How does a binder get a grip on a surface where small greasy patches sit among polar loops and charged side chains? That is the problem at this site on the 30S ribosomal protein S30 from Nonlabens. Covering the nonpolar groups is favorable, but any polar group buried alongside them needs a partner to replace the water it loses.

Here is the target: MEVVFNYQHVTGSTELEAYTKEKLQTIFDRYDWVTRADVFFRLENTSSRETGMIANIRLSAPGPRLFAEESHDTFKESVAKAVDQLKTQCEKRKASLIDHA

And here is our starting nanobody: QVQLQESGGGLVQAGGSLRLSCAASGSSEPILIMGWYRQAPGKQREFVAISLLTSTGYAGSVKGRFTISRDNAKNTVYLQMNSLEPEDTAVYYCNVRGALGSYWGQGTQVTVSA

The structures and outcomes we discuss all come from a computer model, so they are plausible but untested. Numbering runs sequentially along each chain, with no antibody scheme.

At the start, the binder's Leu32 and Ile33 in CDR1 and Leu52 in CDR2 together cover the target's Leu43, Thr51, Met53 and Phe75. CDR3 runs from the target's Asp73 to its helical residues Glu15, Leu16 and Lys76. Each step edits the best binder so far, which we call the reference, and is judged against it.

We begin with methionine in place of Arg97 and aspartate in place of Gly101, a pair predicted to weaken binding severely. In the reference, Arg97 forms a salt bridge with the target's Asp73 and hydrogen-bonds to its Thr51 backbone, while Gly101 only grazes its Thr74. The variant cannot be placed reliably. Trading a positive charge for a negative one near an aspartate is a plausible cause, though we cannot separate the edits.

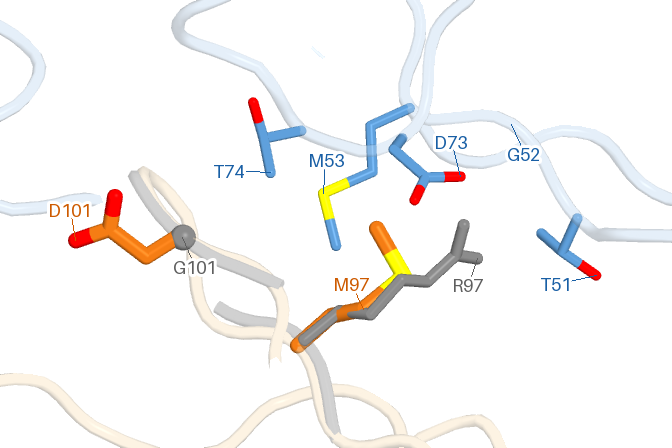
Methionine in place of Arg97 and aspartate in place of Gly101, overlaid on the reference pose near target Thr51, Asp73 and Thr74, with old side chains gray, new ones orange and target residues blue. The close-ups each come from a single predicted structure, whose polar contacts are dashed; the description keeps to bonds found in a majority of the models.

Next comes asparagine in place of Gly57, which is expected to make little difference. The new CDR2 side chain rests against the target's Ser47 and hydrogen-bonds to its Ser48 backbone, but the binder's Phe47 loses contact with that same Ser48. Gain and loss may cancel, and we keep the reference.

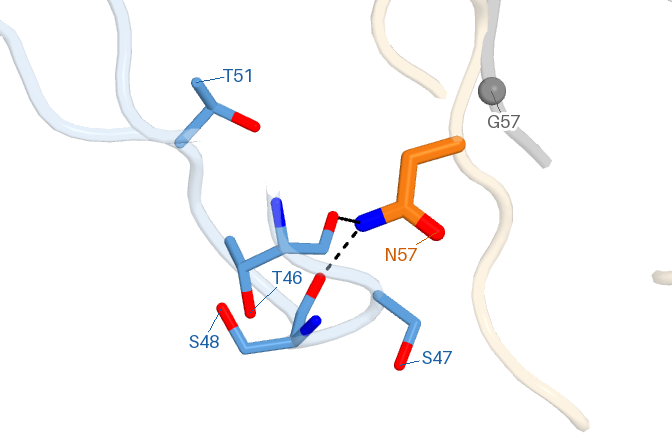
Asparagine in place of Gly57, beside target Ser47 and Ser48.

Aspartate in place of Leu100, with serine in place of Gly101, is expected to hurt badly. Leu100 lies against the target's Glu15, Leu16 and Lys76, and the variant finds no dependable pose. A carboxylate probably sits poorly beside a leucine and a glutamate, although the serine may contribute.

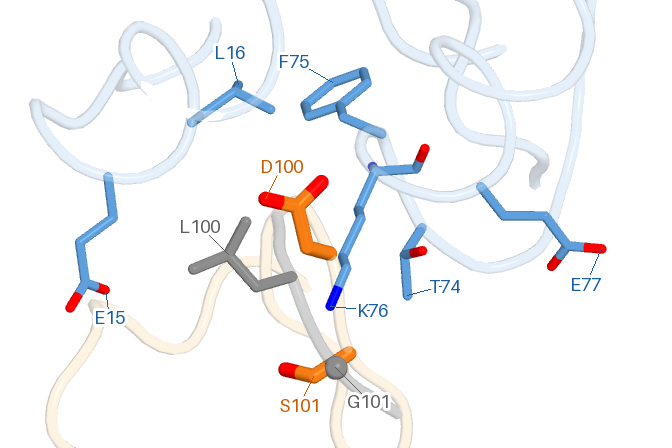
Aspartate in place of Leu100 and serine in place of Gly101, overlaid on the reference pose near target Glu15, Leu16, Thr74 and Lys76.

With methionine in place of Leu53 and asparagine in place of Ser102, predicted binding hardly moves. Neither leucine nor methionine at 53 makes a lasting contact, and asparagine simply takes over serine's hydrogen bond to the target's Asp73. Neither edit is kept.

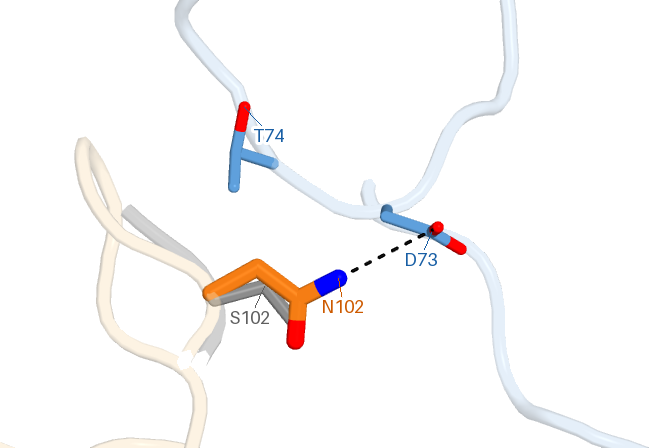
Asparagine in place of Ser102, with target Asp73 and Thr74.

Now we try tryptophan in place of Tyr58, and the prediction is essentially unchanged. Both rings merely brush the target's Ser47, so the larger one seems to have nothing more to cover.

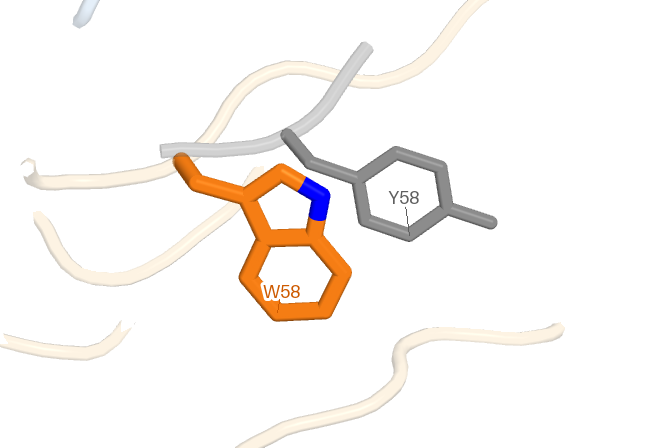
Tryptophan in place of Tyr58, with no target residue close enough to draw.

Proline in place of Arg97 is predicted to weaken binding sharply, leaving no trustworthy pose. This time the arginine changes alone. Proline cannot supply its salt bridge to the target's Asp73 or its hydrogen bond to the target's Thr51, and the rigid ring may also distort CDR3.

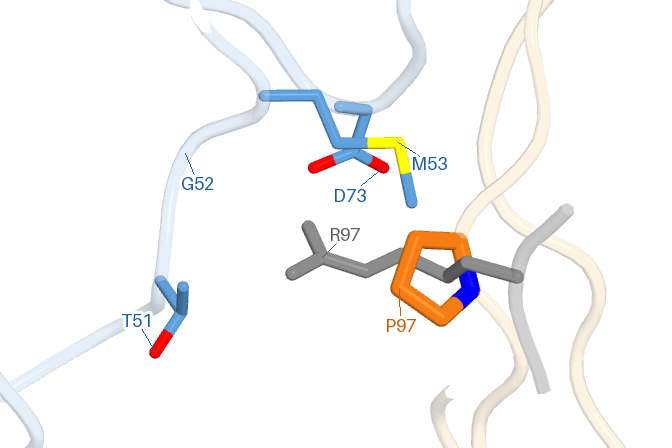
Proline in place of Arg97, overlaid on the reference pose near target Thr51 and Asp73.

Histidine in place of Tyr58 is expected neither to help nor to hurt. The faint touch on the target's Ser47 disappears and the binder's Ile50 meets the target's Thr51, with no evident net benefit.

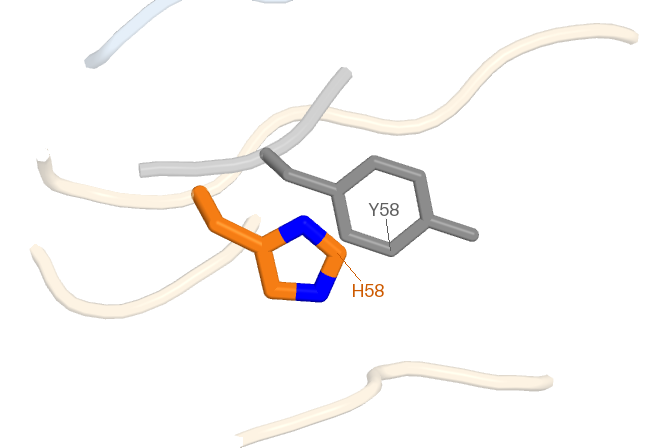
Histidine in place of Tyr58, with no target residue within drawing range.

Phenylalanine in place of Tyr58 leaves predicted binding about level. The ring still skims the target's Ser47, so the hydroxyl appears dispensable. Our reference remains the starting design.

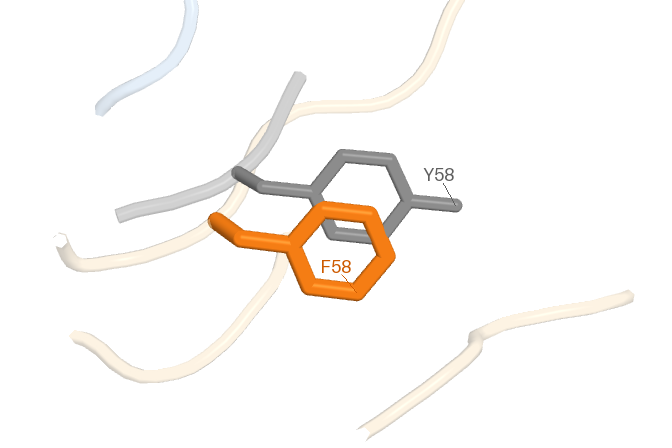
Phenylalanine in place of Tyr58, with no target residue near enough to show.

The next step, glutamate in place of Leu53, is expected to help. Where leucine has no steady partner, glutamate hydrogen-bonds to the target's Thr11. Methionine finds no partner here either, which suggests that this polar loop rewards a good hydrogen-bond acceptor. This design becomes the reference.

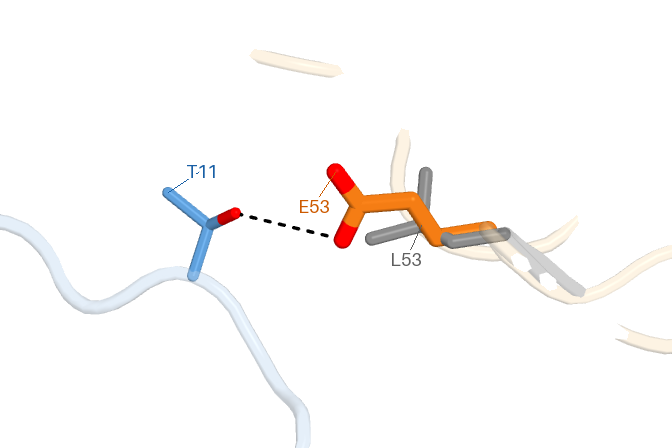
Glutamate in place of Leu53, with target Thr11.

Alanine in place of Leu100 is predicted to weaken binding greatly. No convincing pose emerges, presumably because a methyl group cannot span the target's Glu15, Leu16 and Lys76 as leucine does.

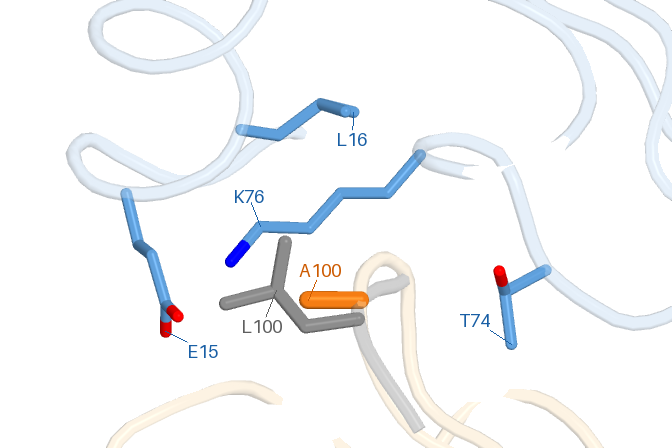
Alanine in place of Leu100, with target Glu15, Leu16 and Lys76.

What about tyrosine in place of Leu100? It is expected to hurt a great deal. Leucine's packing against the target helices gives way to an uncertain placement, so contacts cannot tell us why. One possibility is the cost of burying a hydroxyl without a partner.

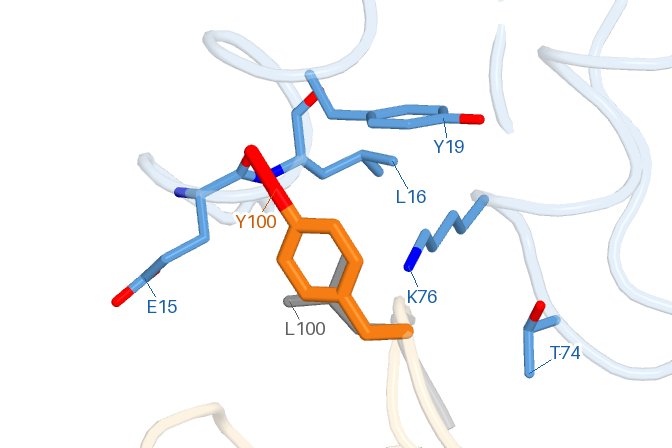
Tyrosine in place of Leu100, with target Glu15, Leu16, Tyr19 and Lys76.

Together, tyrosine in place of Leu52 and tryptophan in place of Arg97 are predicted to weaken binding drastically. Leu52 normally leans on the target's Thr51, and the variant has no reliable pose. Losing the salt bridge to the target's Asp73 fits the earlier Arg97 results, but either bulky ring could also crowd the site.

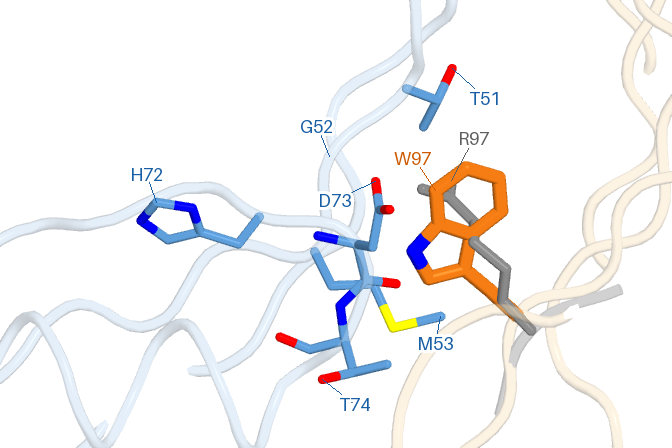
Tryptophan in place of Arg97, overlaid on the reference pose near target Thr51, Met53 and Asp73.

Asparagine in place of Ile33, with glutamate in place of Leu52, is expected to hurt severely. In the reference, Ile33 covers the target's Leu43 and Met53, and Leu52 its Thr51. The variant cannot be positioned with confidence, probably because polar groups suit this largely greasy patch poorly.

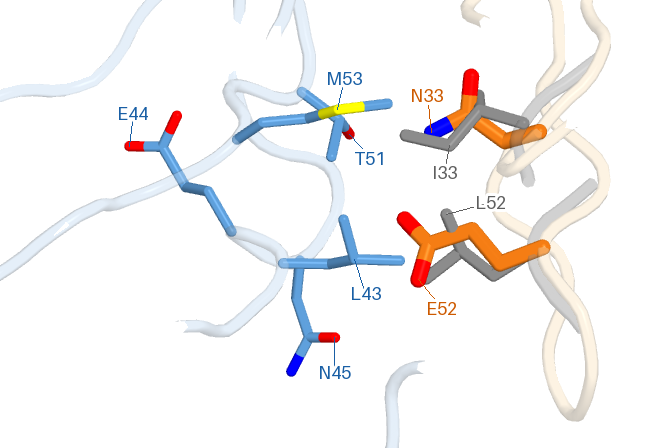
Asparagine in place of Ile33 and glutamate in place of Leu52, overlaid on the reference pose near target Leu43, Thr51 and Met53.

Phenylalanine in place of Leu100 is predicted to strengthen binding. The ring keeps leucine's contacts with the target's Glu15, Leu16 and Lys76 and also reaches its Tyr19. Elsewhere, the binder's Glu53 gains contact with the target's Val10 and a hydrogen bond to its Thr11 backbone. Since a ring fits, tyrosine's trouble probably lies in its hydroxyl. We carry Phe100 forward with Glu53.

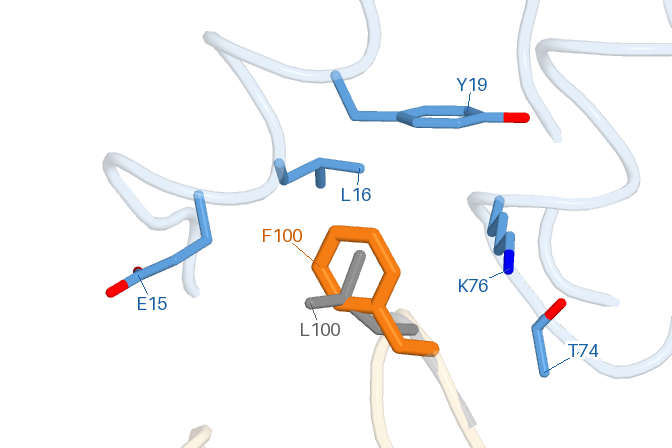
Phenylalanine in place of Leu100, with target Glu15, Leu16, Tyr19 and Lys76.

We follow with methionine in place of Leu32 and arginine in place of Phe100, which are expected to hurt heavily. Leu32 now nestles against the target's Val10, Thr11, Met53 and Phe75, and Phe100 against its helices. No credible pose survives. Disturbed packing at either position could be responsible.

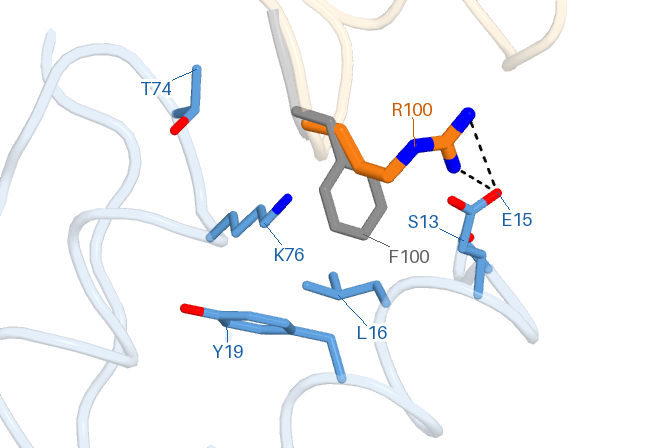
Arginine in place of Phe100, with target Glu15, Leu16, Tyr19 and Lys76.

Arginine in place of Thr54 and histidine in place of Gly98 are together expected to help. Threonine scarcely reaches the target's His9, whereas the longer arginine lies against it and forms a hydrogen bond. His98, like glycine, only grazes the target's Met53 and Thr74. The binder's Glu29 also gains a hydrogen bond to the target's Ser13, while its Arg97 loses packing against the target's Asp73 but keeps the salt bridge. Neither edit is tested alone, and both enter the reference.

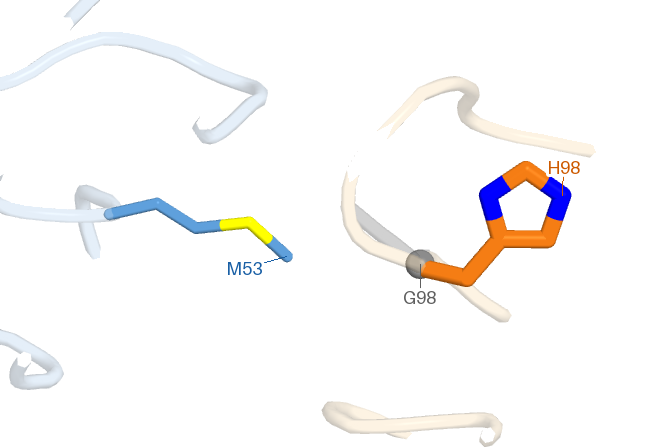
Histidine in place of Gly98, with target Met53.

Proline in place of Ile33, with lysine in place of Tyr58, is predicted to weaken binding by a wide margin. Proline holds on to the target's Leu43 but loses its Thr51 and Met53, and the binder's Leu32, Leu52 and Glu53 also shed contacts. Lys58 has no steady partner. Given the tolerance at 58, proline is the likelier cause, though that is an inference.

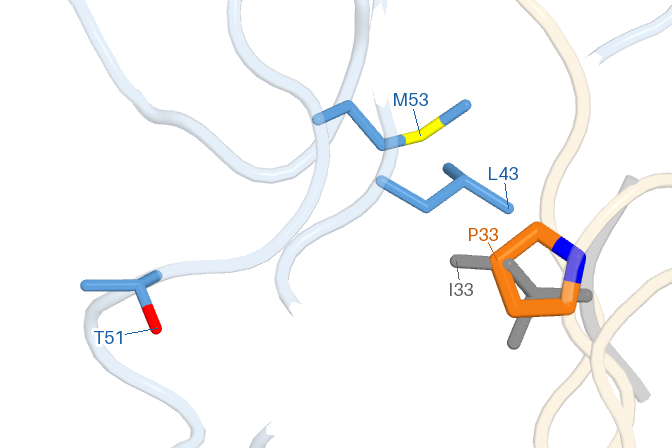
Proline in place of Ile33, with target Leu43, Thr51 and Met53.

Glutamine in place of Glu29 and threonine in place of Gly101 are expected to hurt greatly. Glu29 hydrogen-bonds to the target's Ser13, Gly101 skims its Thr74, and the variant gives no dependable pose. Glutamine can still hydrogen-bond, so perhaps CDR3 needs glycine's small size or flexibility, but the contacts do not settle it.

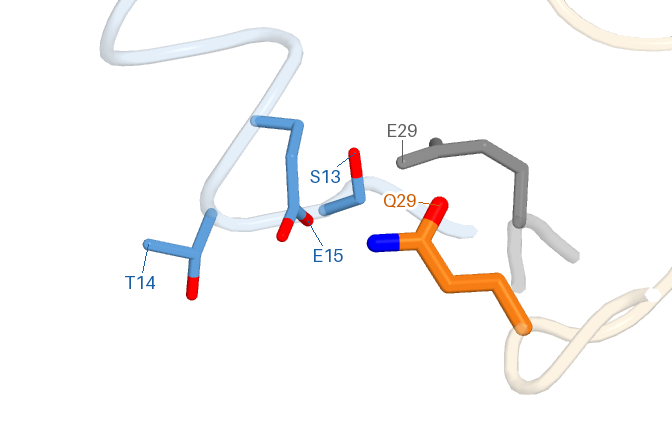
Glutamine in place of Glu29, overlaid on the reference pose near target Ser13, Thr14 and Glu15.

Leucine in place of Glu53 and leucine in place of Phe100 are predicted to weaken binding. Restoring these starting residues removes the hydrogen bonds to the target's Thr11 and the contact with its Tyr19, and the binder's Leu32 and Arg54 lose some packing too. This agrees with the earlier single edits, and the reference stands.

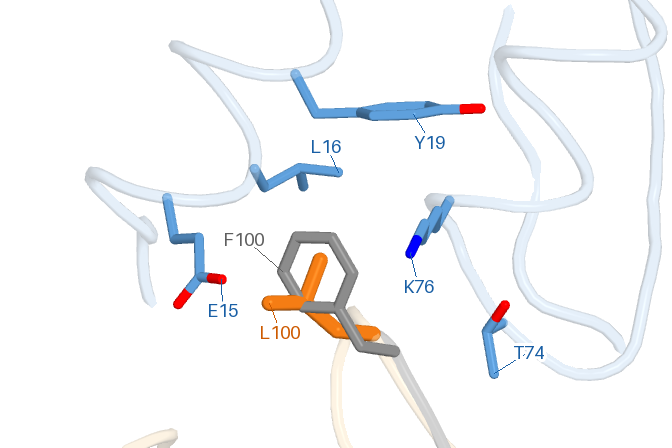
Leucine in place of Phe100, with target Glu15, Leu16, Tyr19 and Lys76.

The best design therefore carries Glu53, Arg54, His98 and Phe100. It is predicted to bind far better than the start, with moderate confidence in the modelled interface.

Here is its sequence: QVQLQESGGGLVQAGGSLRLSCAASGSSEPILIMGWYRQAPGKQREFVAISLERSTGYAGSVKGRFTISRDNAKNTVYLQMNSLEPEDTAVYYCNVRHAFGSYWGQGTQVTVSA

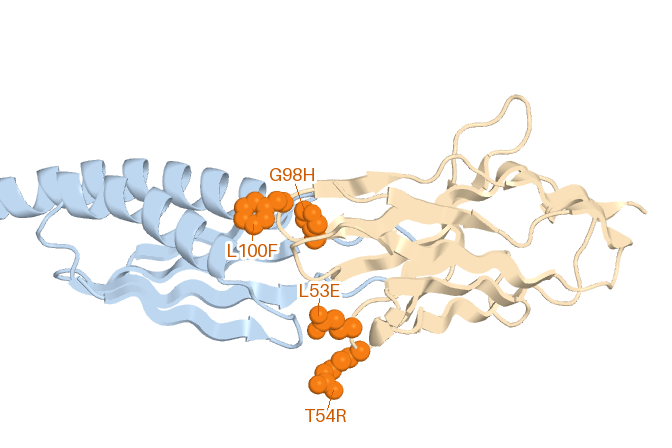
The whole final complex, with the target pale blue, the binder pale orange and the side chains that differ from the start as orange spheres.

So what does this target want? In CDR3, the predictions favor arginine at 97, paired with the target's Asp73, and a sizeable nonpolar side chain at 100, with phenylalanine the best of those tried. Between them, the binder's Ala99 makes backbone hydrogen bonds to the target's Phe75 and Lys76. The predictions also favor keeping aliphatic side chains at binder positions 32, 33 and 52, over the patch around the target's Leu43 and Met53. Along the target loop from His9 to Ser13 they favor polar partners: glutamate at 53 and, less certainly, arginine at 54 and glutamate at 29.

Binder positions 57, 58 and 102 accept some changes without predicted gain. The things to avoid are replacing Arg97, putting alanine, tyrosine or probably a charge at 100, and bringing proline or polar groups onto the greasy patch. Gly101 is safest left alone, although it is only ever changed alongside another edit.